# Shaping an antibody interface on ThiS

A lone tryptophan marks the binding site on ThiS, a sulfur carrier protein from Tindallia, among exposed leucines, arginines and a glycine-rich tail. The binder is an antibody Fv, numbered sequentially along each chain. All structures and binding effects described here are computed predictions, and none comes from experiment.

Target: MITIRVNNKEMTVETDCTVDKLLEKLDYSPRSSVWINGRQLLLKEYTETILQDRDQVKLLRILGGG

Starting design: VH: EVKLVESGGGLVQPGGSLRLACATSGFTFEEYLMSWVRQPPGKALEWLGFIWNEANEATTEYSASVKGRFTISRDNSQSSLYLQMNTLRAEDSATYYCARVDFERDGTLQYWGQGTLVTVSA VL: DIVMTQSPSSLAVSAGEKVTMNCKSSQSLLDSFDGNNYLAWYQQKPGQSPKLLIYWASTRSSGVPDRFTGSGSGTDFALTISSVQAEDLAVYYCKQYYNGDTFGGGTKLEIK

Backbone model:
Amino acid sequence: MITIRVNNKEMTVETDCTVDKLLEKLDYSPRSSVWINGRQLLLKEYTETILQDRDQVKLLRILGGG
Amino acid sequence: EVKLVESGGGLVQPGGSLRLACATSGFTFEEYLMSWVRQPPGKALEWLGFIWNEANEATTEYSASVKGRFTISRDNSQSSLYLQMNTLRAEDSATYYCARVDFERDGTLQYWGQGTLVTVSA
Amino acid sequence: DIVMTQSPSSLAVSAGEKVTMNCKSSQSLLDSFDGNNYLAWYQQKPGQSPKLLIYWASTRSSGVPDRFTGSGSGTDFALTISSVQAEDLAVYYCKQYYNGDTFGGGTKLEIK
């Protein structure tokens, strides 16, 4: 288990948790915008980017109206 | 200073087309999601759609009222946002605003242009 | 689709009075993970573009006077102006940004 911050809330996730899996856990759109430590990830990076202990994650929830 | 300026509004007949532009300056345009919002005279604001930045492949989302008729696009080299409006109807008469989706405000619309008026009339 | 309902549609008060206007959503705007309510308030003065007043239901945007207070959670929200000034003449819109964007119908504030 590792500890990360998502939108200023602390949470724990398993080691090897990828960004797409984080979005799924939170019931966010798979197309949600994601920043890790101030860098916005490309959408194609989500399935291969593994979260690290103490990562600062920003999610933009609101763009899904379709 | 963040600045957004809409242009391209005018008088158009029903069934016609019009292309609006939103020229931006004072920020790194390619990093931001952008929105179009309209307001018919004397009526409420209506969100039209979003366009994502290049990290999200410039994906677009539309309200049901314009989906299939309007197209949002962007040109990052010109720091400009566009709204292509086809098959225009009287109900599309409104002031059209562009707005920046502000990440610092968690997706709210902090910065707006002054608007451009579109009148659809026979 | 999330429907936003504002009340009253209009009101008139004297300068210095306290006003409260309401906004109701058809579903909860509270994200249980981050604890935020995805509700914003916008002010539109005559002939002007809208201006963001409040986000996350109760957080004032930069430069917004303390007399503006947002409150509420879940489905029921309010904007309160503690002592109305002449310059507060405007239409006030709530907007959900939980899933897409939806504006309410607006509350017109007039100063007697």

Each trial is compared with the working design, the best so far.

## The light-chain loops and CDR-H3

The first trial pairs light Phe33→Asp with light Gly100→Pro, and predicted affinity is lower. Phe33 in CDR-L1 lies against the hydrophobic target residues Val6, Met11 and Leu26, while Gly100 in CDR-L3 makes a backbone hydrogen bond with target Ile62. Aspartate suits a greasy patch poorly and proline lacks a backbone NH, but the mutant cannot be placed reliably, so either explanation is tentative.

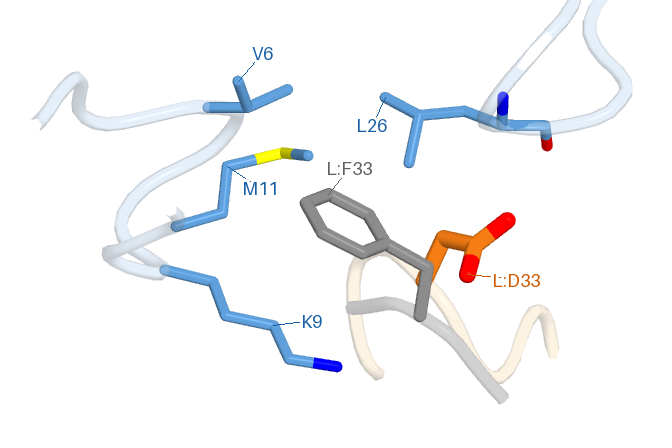
Light Phe33→Asp near target Val6, Lys9, Met11 and Leu26, with the old side chain gray, the new one orange and target residues blue. In every panel, a dashed line is a polar contact in that particular model; the description keeps to bonds found in a majority of the models.

Heavy Asp106→Gly with Gly107→Leu leaves predicted affinity about the same. CDR-H3 gives up a salt bridge to target Lys58, and heavy Trp52 loses target Leu63, while the new leucine settles against target Leu60. The gains and losses may cancel.

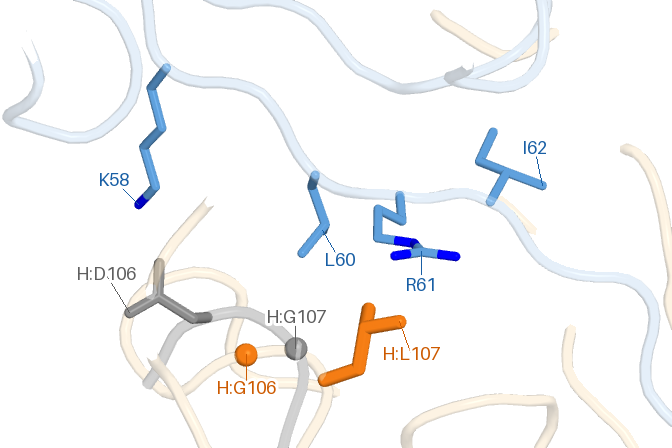
Heavy Asp106→Gly and Gly107→Leu with target Lys58, Leu60, Arg61 and Ile62.

For light Asp31→Tyr, the predicted effect is neutral. Aspartate hydrogen-bonds to target Tyr28 and forms a salt bridge with target Arg61. Tyrosine rests against both and hydrogen-bonds to the target Leu26 backbone, apparently a fair exchange for the charge pair. The starting design stays.

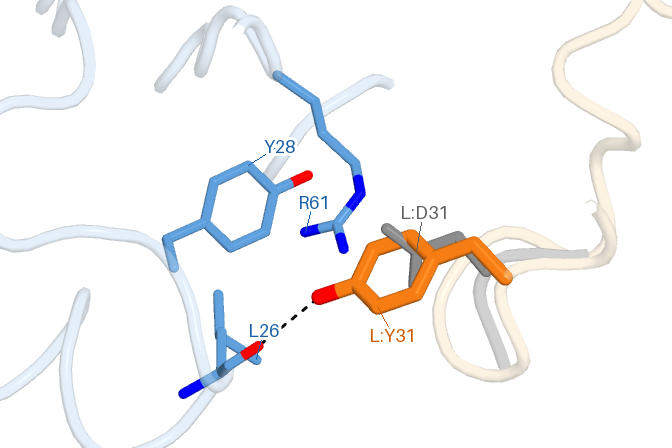
Light Asp31→Tyr with target Leu26, Tyr28 and Arg61.

## Around target Ser33 and Arg61

Heavy Leu33→Tyr with heavy Asn56→Gln is expected to help. In CDR-H1, leucine only grazes target Ser33, whereas tyrosine lies against target Ser33 and Leu60 and hydrogen-bonds to Ser33 and Gln40. A ring with a hydroxyl seems well matched to this partly polar surface. In CDR-H2, the longer glutamine trades hydrogen bonds to target Gln40 and the Arg31 backbone for one to Tyr46. Their contributions cannot be separated, and both mutations enter the working design.

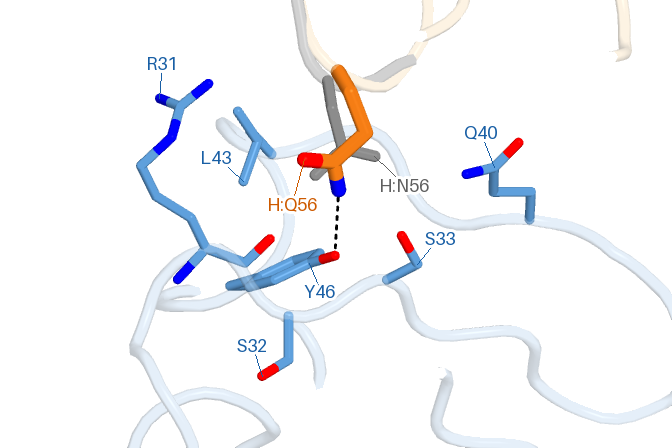
Heavy Asn56→Gln with target Arg31, Ser32, Ser33, Gln40, Leu43 and Tyr46.

Light Asp31→Glu makes little difference to predicted affinity. The longer acid keeps the salt bridge to target Arg61 and leans on that residue, but leaves target Tyr28. Position 31 appears to accept several ways of engaging the arginine.

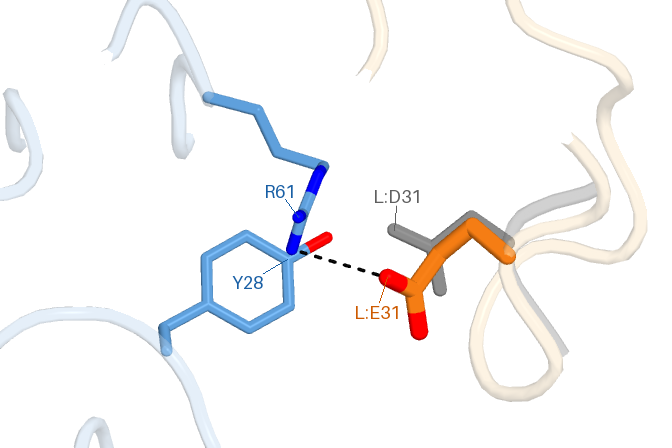
Light Asp31→Glu with target Tyr28 and Arg61.

With heavy Tyr33→Trp and light Tyr38→Pro, predicted affinity is much lower. Tryptophan meets target Ser33 and Leu63 but loses the tyrosine's hydrogen bonds and its contact with Leu60. Proline removes the ring that rests on target Arg61 and may distort CDR-L1. Either mutation could be responsible.

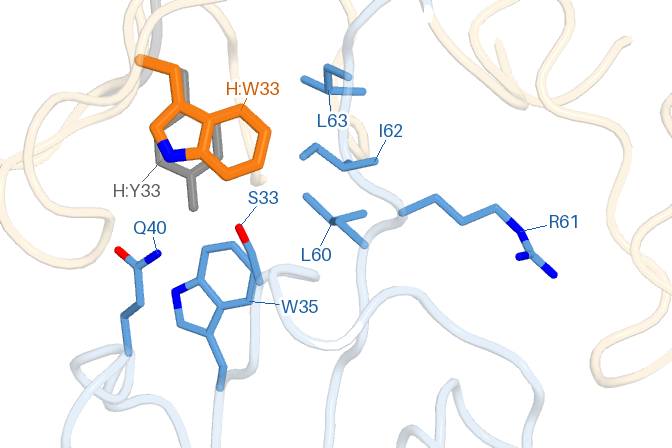
Heavy Tyr33→Trp with target Ser33, Trp35, Gln40 and Leu60 through Leu63.

Light Tyr98→Trp plus Gly100→His gives essentially unchanged predicted affinity. Tryptophan still lies against target Arg61, though without the hydrogen bond, and histidine rests on target Gly64, which glycine only brushes. That added contact may offset the loss. Neither mutation is kept.

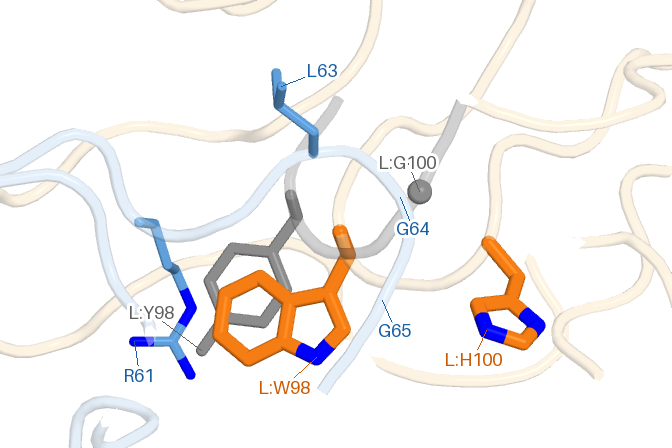
Light Tyr98→Trp and Gly100→His with target Arg61, Leu63, Gly64 and Gly65.

## CDR-H2 and the surrounding loops

Heavy Glu57→Ser is expected to hurt. Glutamate lies against target Leu43, while serine makes no lasting contact. Charged side chains can supply nonpolar surface through their carbon stems, and serine is probably too short to do so here.

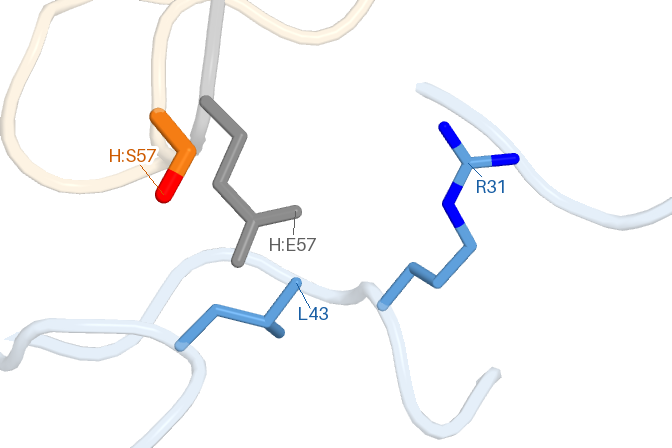
Heavy Glu57→Ser with target Arg31 and Leu43.

Combining heavy Ala55→Thr with light Phe33→Val is expected to give a weaker binder. Alanine nestles against target Gln40 and Leu42 and makes a backbone hydrogen bond with Leu43. Threonine holds none of these, perhaps because its branched side chain crowds the fit. On the light chain, valine keeps target Val6 and Leu26 and adds Asn7, but loses Lys9 and Met11. Contacts also shift elsewhere, including loss of the bond between heavy Gln56 and target Tyr46, so the cause is hard to localize.

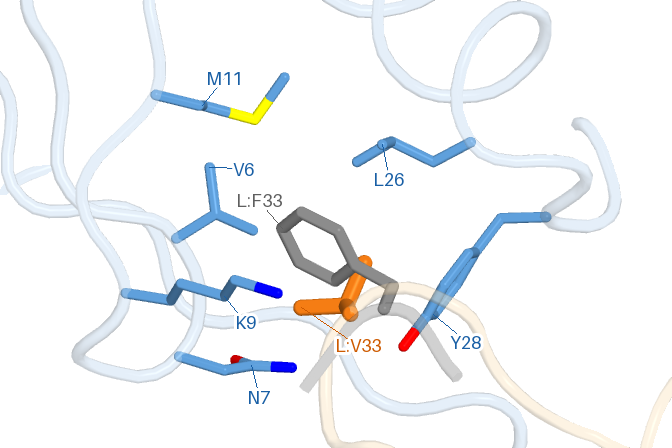
Light Phe33→Val with target Val6, Asn7, Lys9, Met11, Leu26 and Tyr28.

The predicted effect of heavy Glu57→Asp with Gly107→Asn is negative. Asparagine reaches target Leu63, but aspartate scarcely meets Leu43, and heavy Ala55 loses target Leu42. Since aspartate preserves the charge, this is consistent with a need for length at position 57, although the accompanying mutation clouds the comparison.

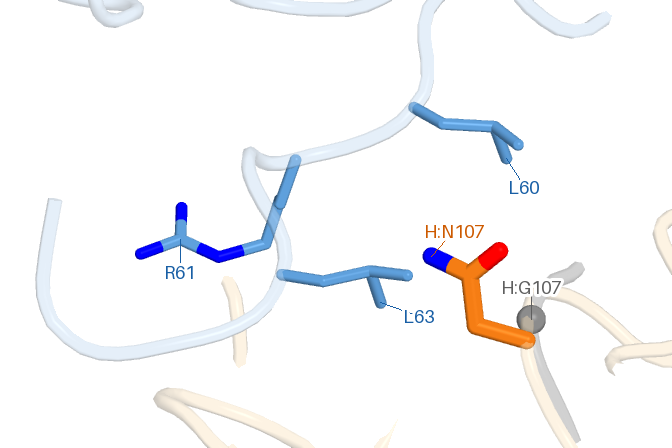
Heavy Gly107→Asn with target Leu60, Arg61 and Leu63.

Heavy Asn53→Asp lowers predicted affinity. Both residues hydrogen-bond to target Gln40, but in the mutant heavy Tyr33 loses its own bond to Gln40 and its packing on target Ser33, touching Ile62 instead. Replacing an amide with a charge may disturb this shared polar network.

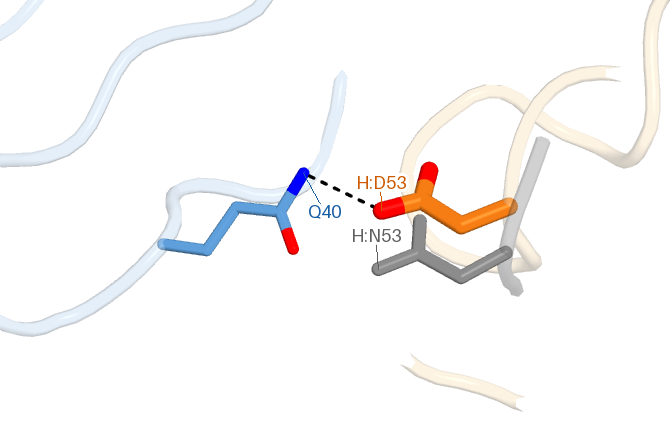
Heavy Asn53→Asp with target Gln40.

Heavy Ala58→Leu is expected to be a stronger binder. Neither residue makes steady contact with the target. Elsewhere, heavy Tyr33 gains target Ile62 and heavy Glu61 leaves target Gly64. The contacts do not clearly explain the result, though an effect on loop shape is possible. Leu58 joins the working design.

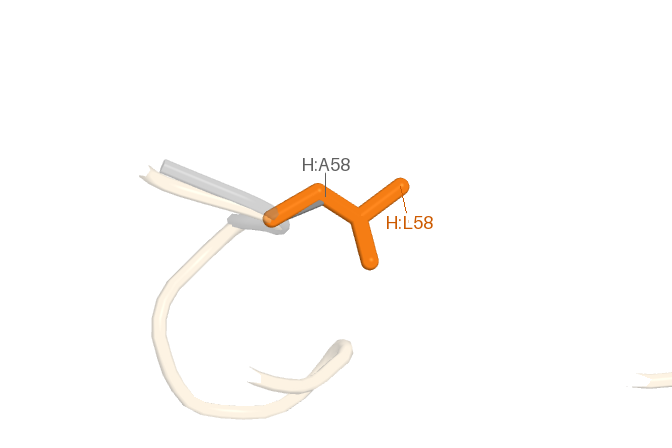
Heavy Ala58→Leu, with no target residue near enough to draw.

With heavy Trp52→Leu and light Gly100→Leu, predicted affinity is higher. Tryptophan lies against target Ile62 and Leu63, whereas its replacement only skims Ile62. Light Leu100 brushes target Leu63, where glycine by now has no stable contact. Meanwhile, heavy Glu57 gains a salt bridge to target Arg31. The pair may let CDR-H2 settle differently, but neither can be credited alone. Both are carried forward.

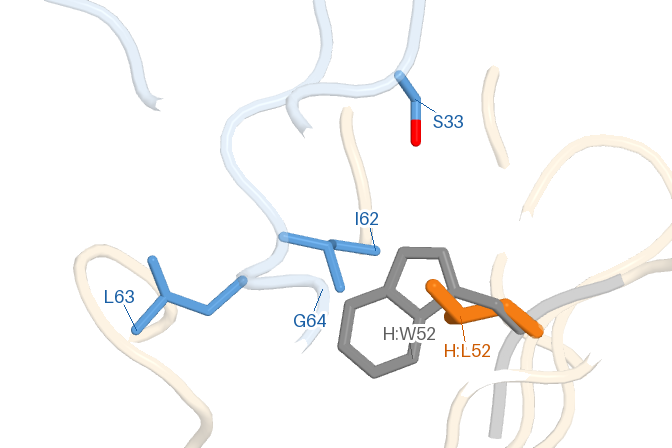
Heavy Trp52→Leu with target Ser33, Ile62, Leu63 and Gly64.

Heavy Glu57→Gly is expected to hurt considerably. Glycine loses the salt bridge to target Arg31 and nearly all contact with Leu43, and heavy Tyr33 slips off target Leu60. Every shorter residue tried here comes with lower predicted affinity, suggesting that reach matters. Glycine may also loosen the loop.

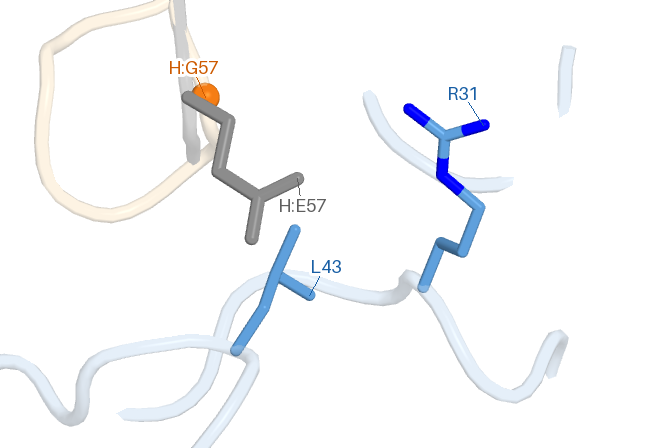
Heavy Glu57→Gly with target Arg31 and Leu43.

## The heavy chain and the target's strands

Heavy Tyr33→Thr with Thr59→Pro is expected to be a much weaker binder. Tyr33 spans target Ser33, Gln40, Leu60 and Ile62, and Thr59 hydrogen-bonds to target Arg31. Threonine lacks the ring's reach and proline has no hydroxyl, but with no trustworthy model of this complex, those reasons remain conjecture.

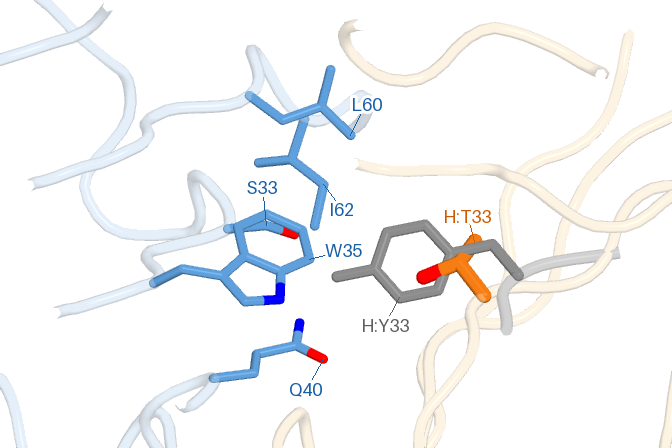
Heavy Tyr33→Thr with target Ser33, Trp35, Gln40, Leu60 and Ile62.

Heavy Glu31→Lys with Asp106→Trp has no clear effect on predicted affinity. Position 31 goes from grazing target Gln40 to no lasting contact. Tryptophan replaces the salt bridge to target Lys58 with packing against Lys58 and Asn7, while heavy Tyr33 loses target Leu60. These exchanges seem to balance, and the working design stays.

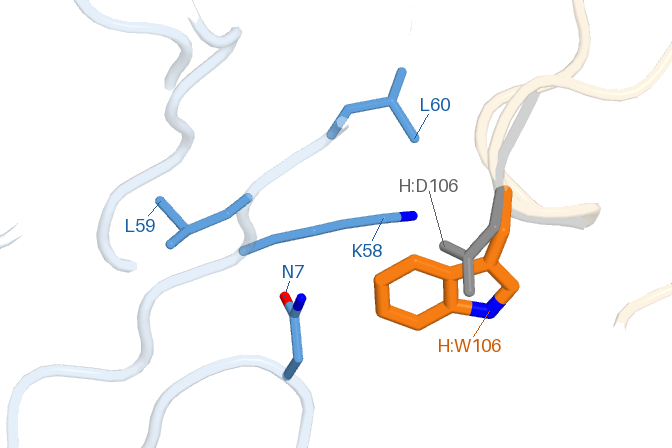
Heavy Asp106→Trp with target Asn7, Lys58, Leu59 and Leu60.

## The complete interface

The best design carries heavy Leu33→Tyr, Trp52→Leu, Asn56→Gln and Ala58→Leu, plus light Gly100→Leu. Its predicted affinity is much higher than the starting design's, and its interface is modelled with confidence.

Final design: VH: EVKLVESGGGLVQPGGSLRLACATSGFTFEEYYMSWVRQPPGKALEWLGFILNEAQELTTEYSASVKGRFTISRDNSQSSLYLQMNTLRAEDSATYYCARVDFERDGTLQYWGQGTLVTVSA VL: DIVMTQSPSSLAVSAGEKVTMNCKSSQSLLDSFDGNNYLAWYQQKPGQSPKLLIYWASTRSSGVPDRFTGSGSGTDFALTISSVQAEDLAVYYCKQYYNLDTFGGGTKLEIK

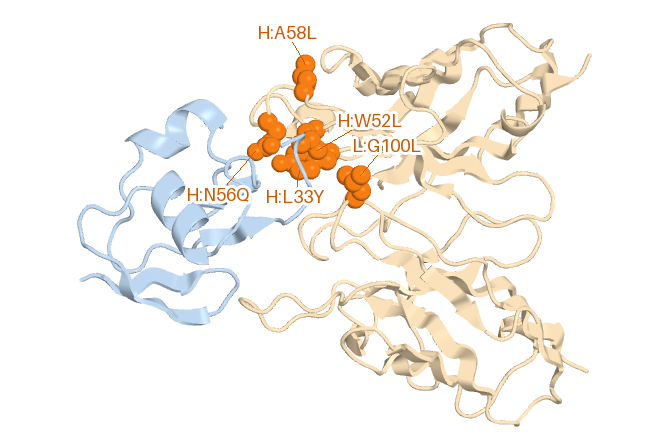
The final complex, with the target pale blue, the binder pale orange and side chains that differ from the start as orange spheres.

## What ThiS wants from a binder

The predictions favor a tyrosine at heavy 33, with its ring against target Leu60 and Ile62 and hydrogen bonds to Ser33 and Gln40. In CDR-H2, they favor a neutral amide at 53, a small residue at 55 and a long acid at 57 that reaches both target Leu43 and Arg31. Heavy Gln56 and Thr59 add hydrogen bonds to target Tyr46 and Arg31. The leucines at heavy 52 and 58 and light 100 belong to the favored design despite little direct contact.

Aromatic rings cover much of the rest: light Phe33 on the target's Val6, Met11 and Leu26 patch, light Tyr38 and Tyr98 on target Arg61, and heavy Phe103 on target Trp35, a contact never tested by mutation. Light 31 and heavy 106 appear tolerant, so their salt bridges look replaceable.

The predictions argue most directly against shortening heavy Glu57 or putting an acid at heavy 53. With less certainty, because these mutations came in pairs, they disfavor replacing heavy Tyr33 or light Phe33, enlarging heavy Ala55, and introducing proline into the contact loops.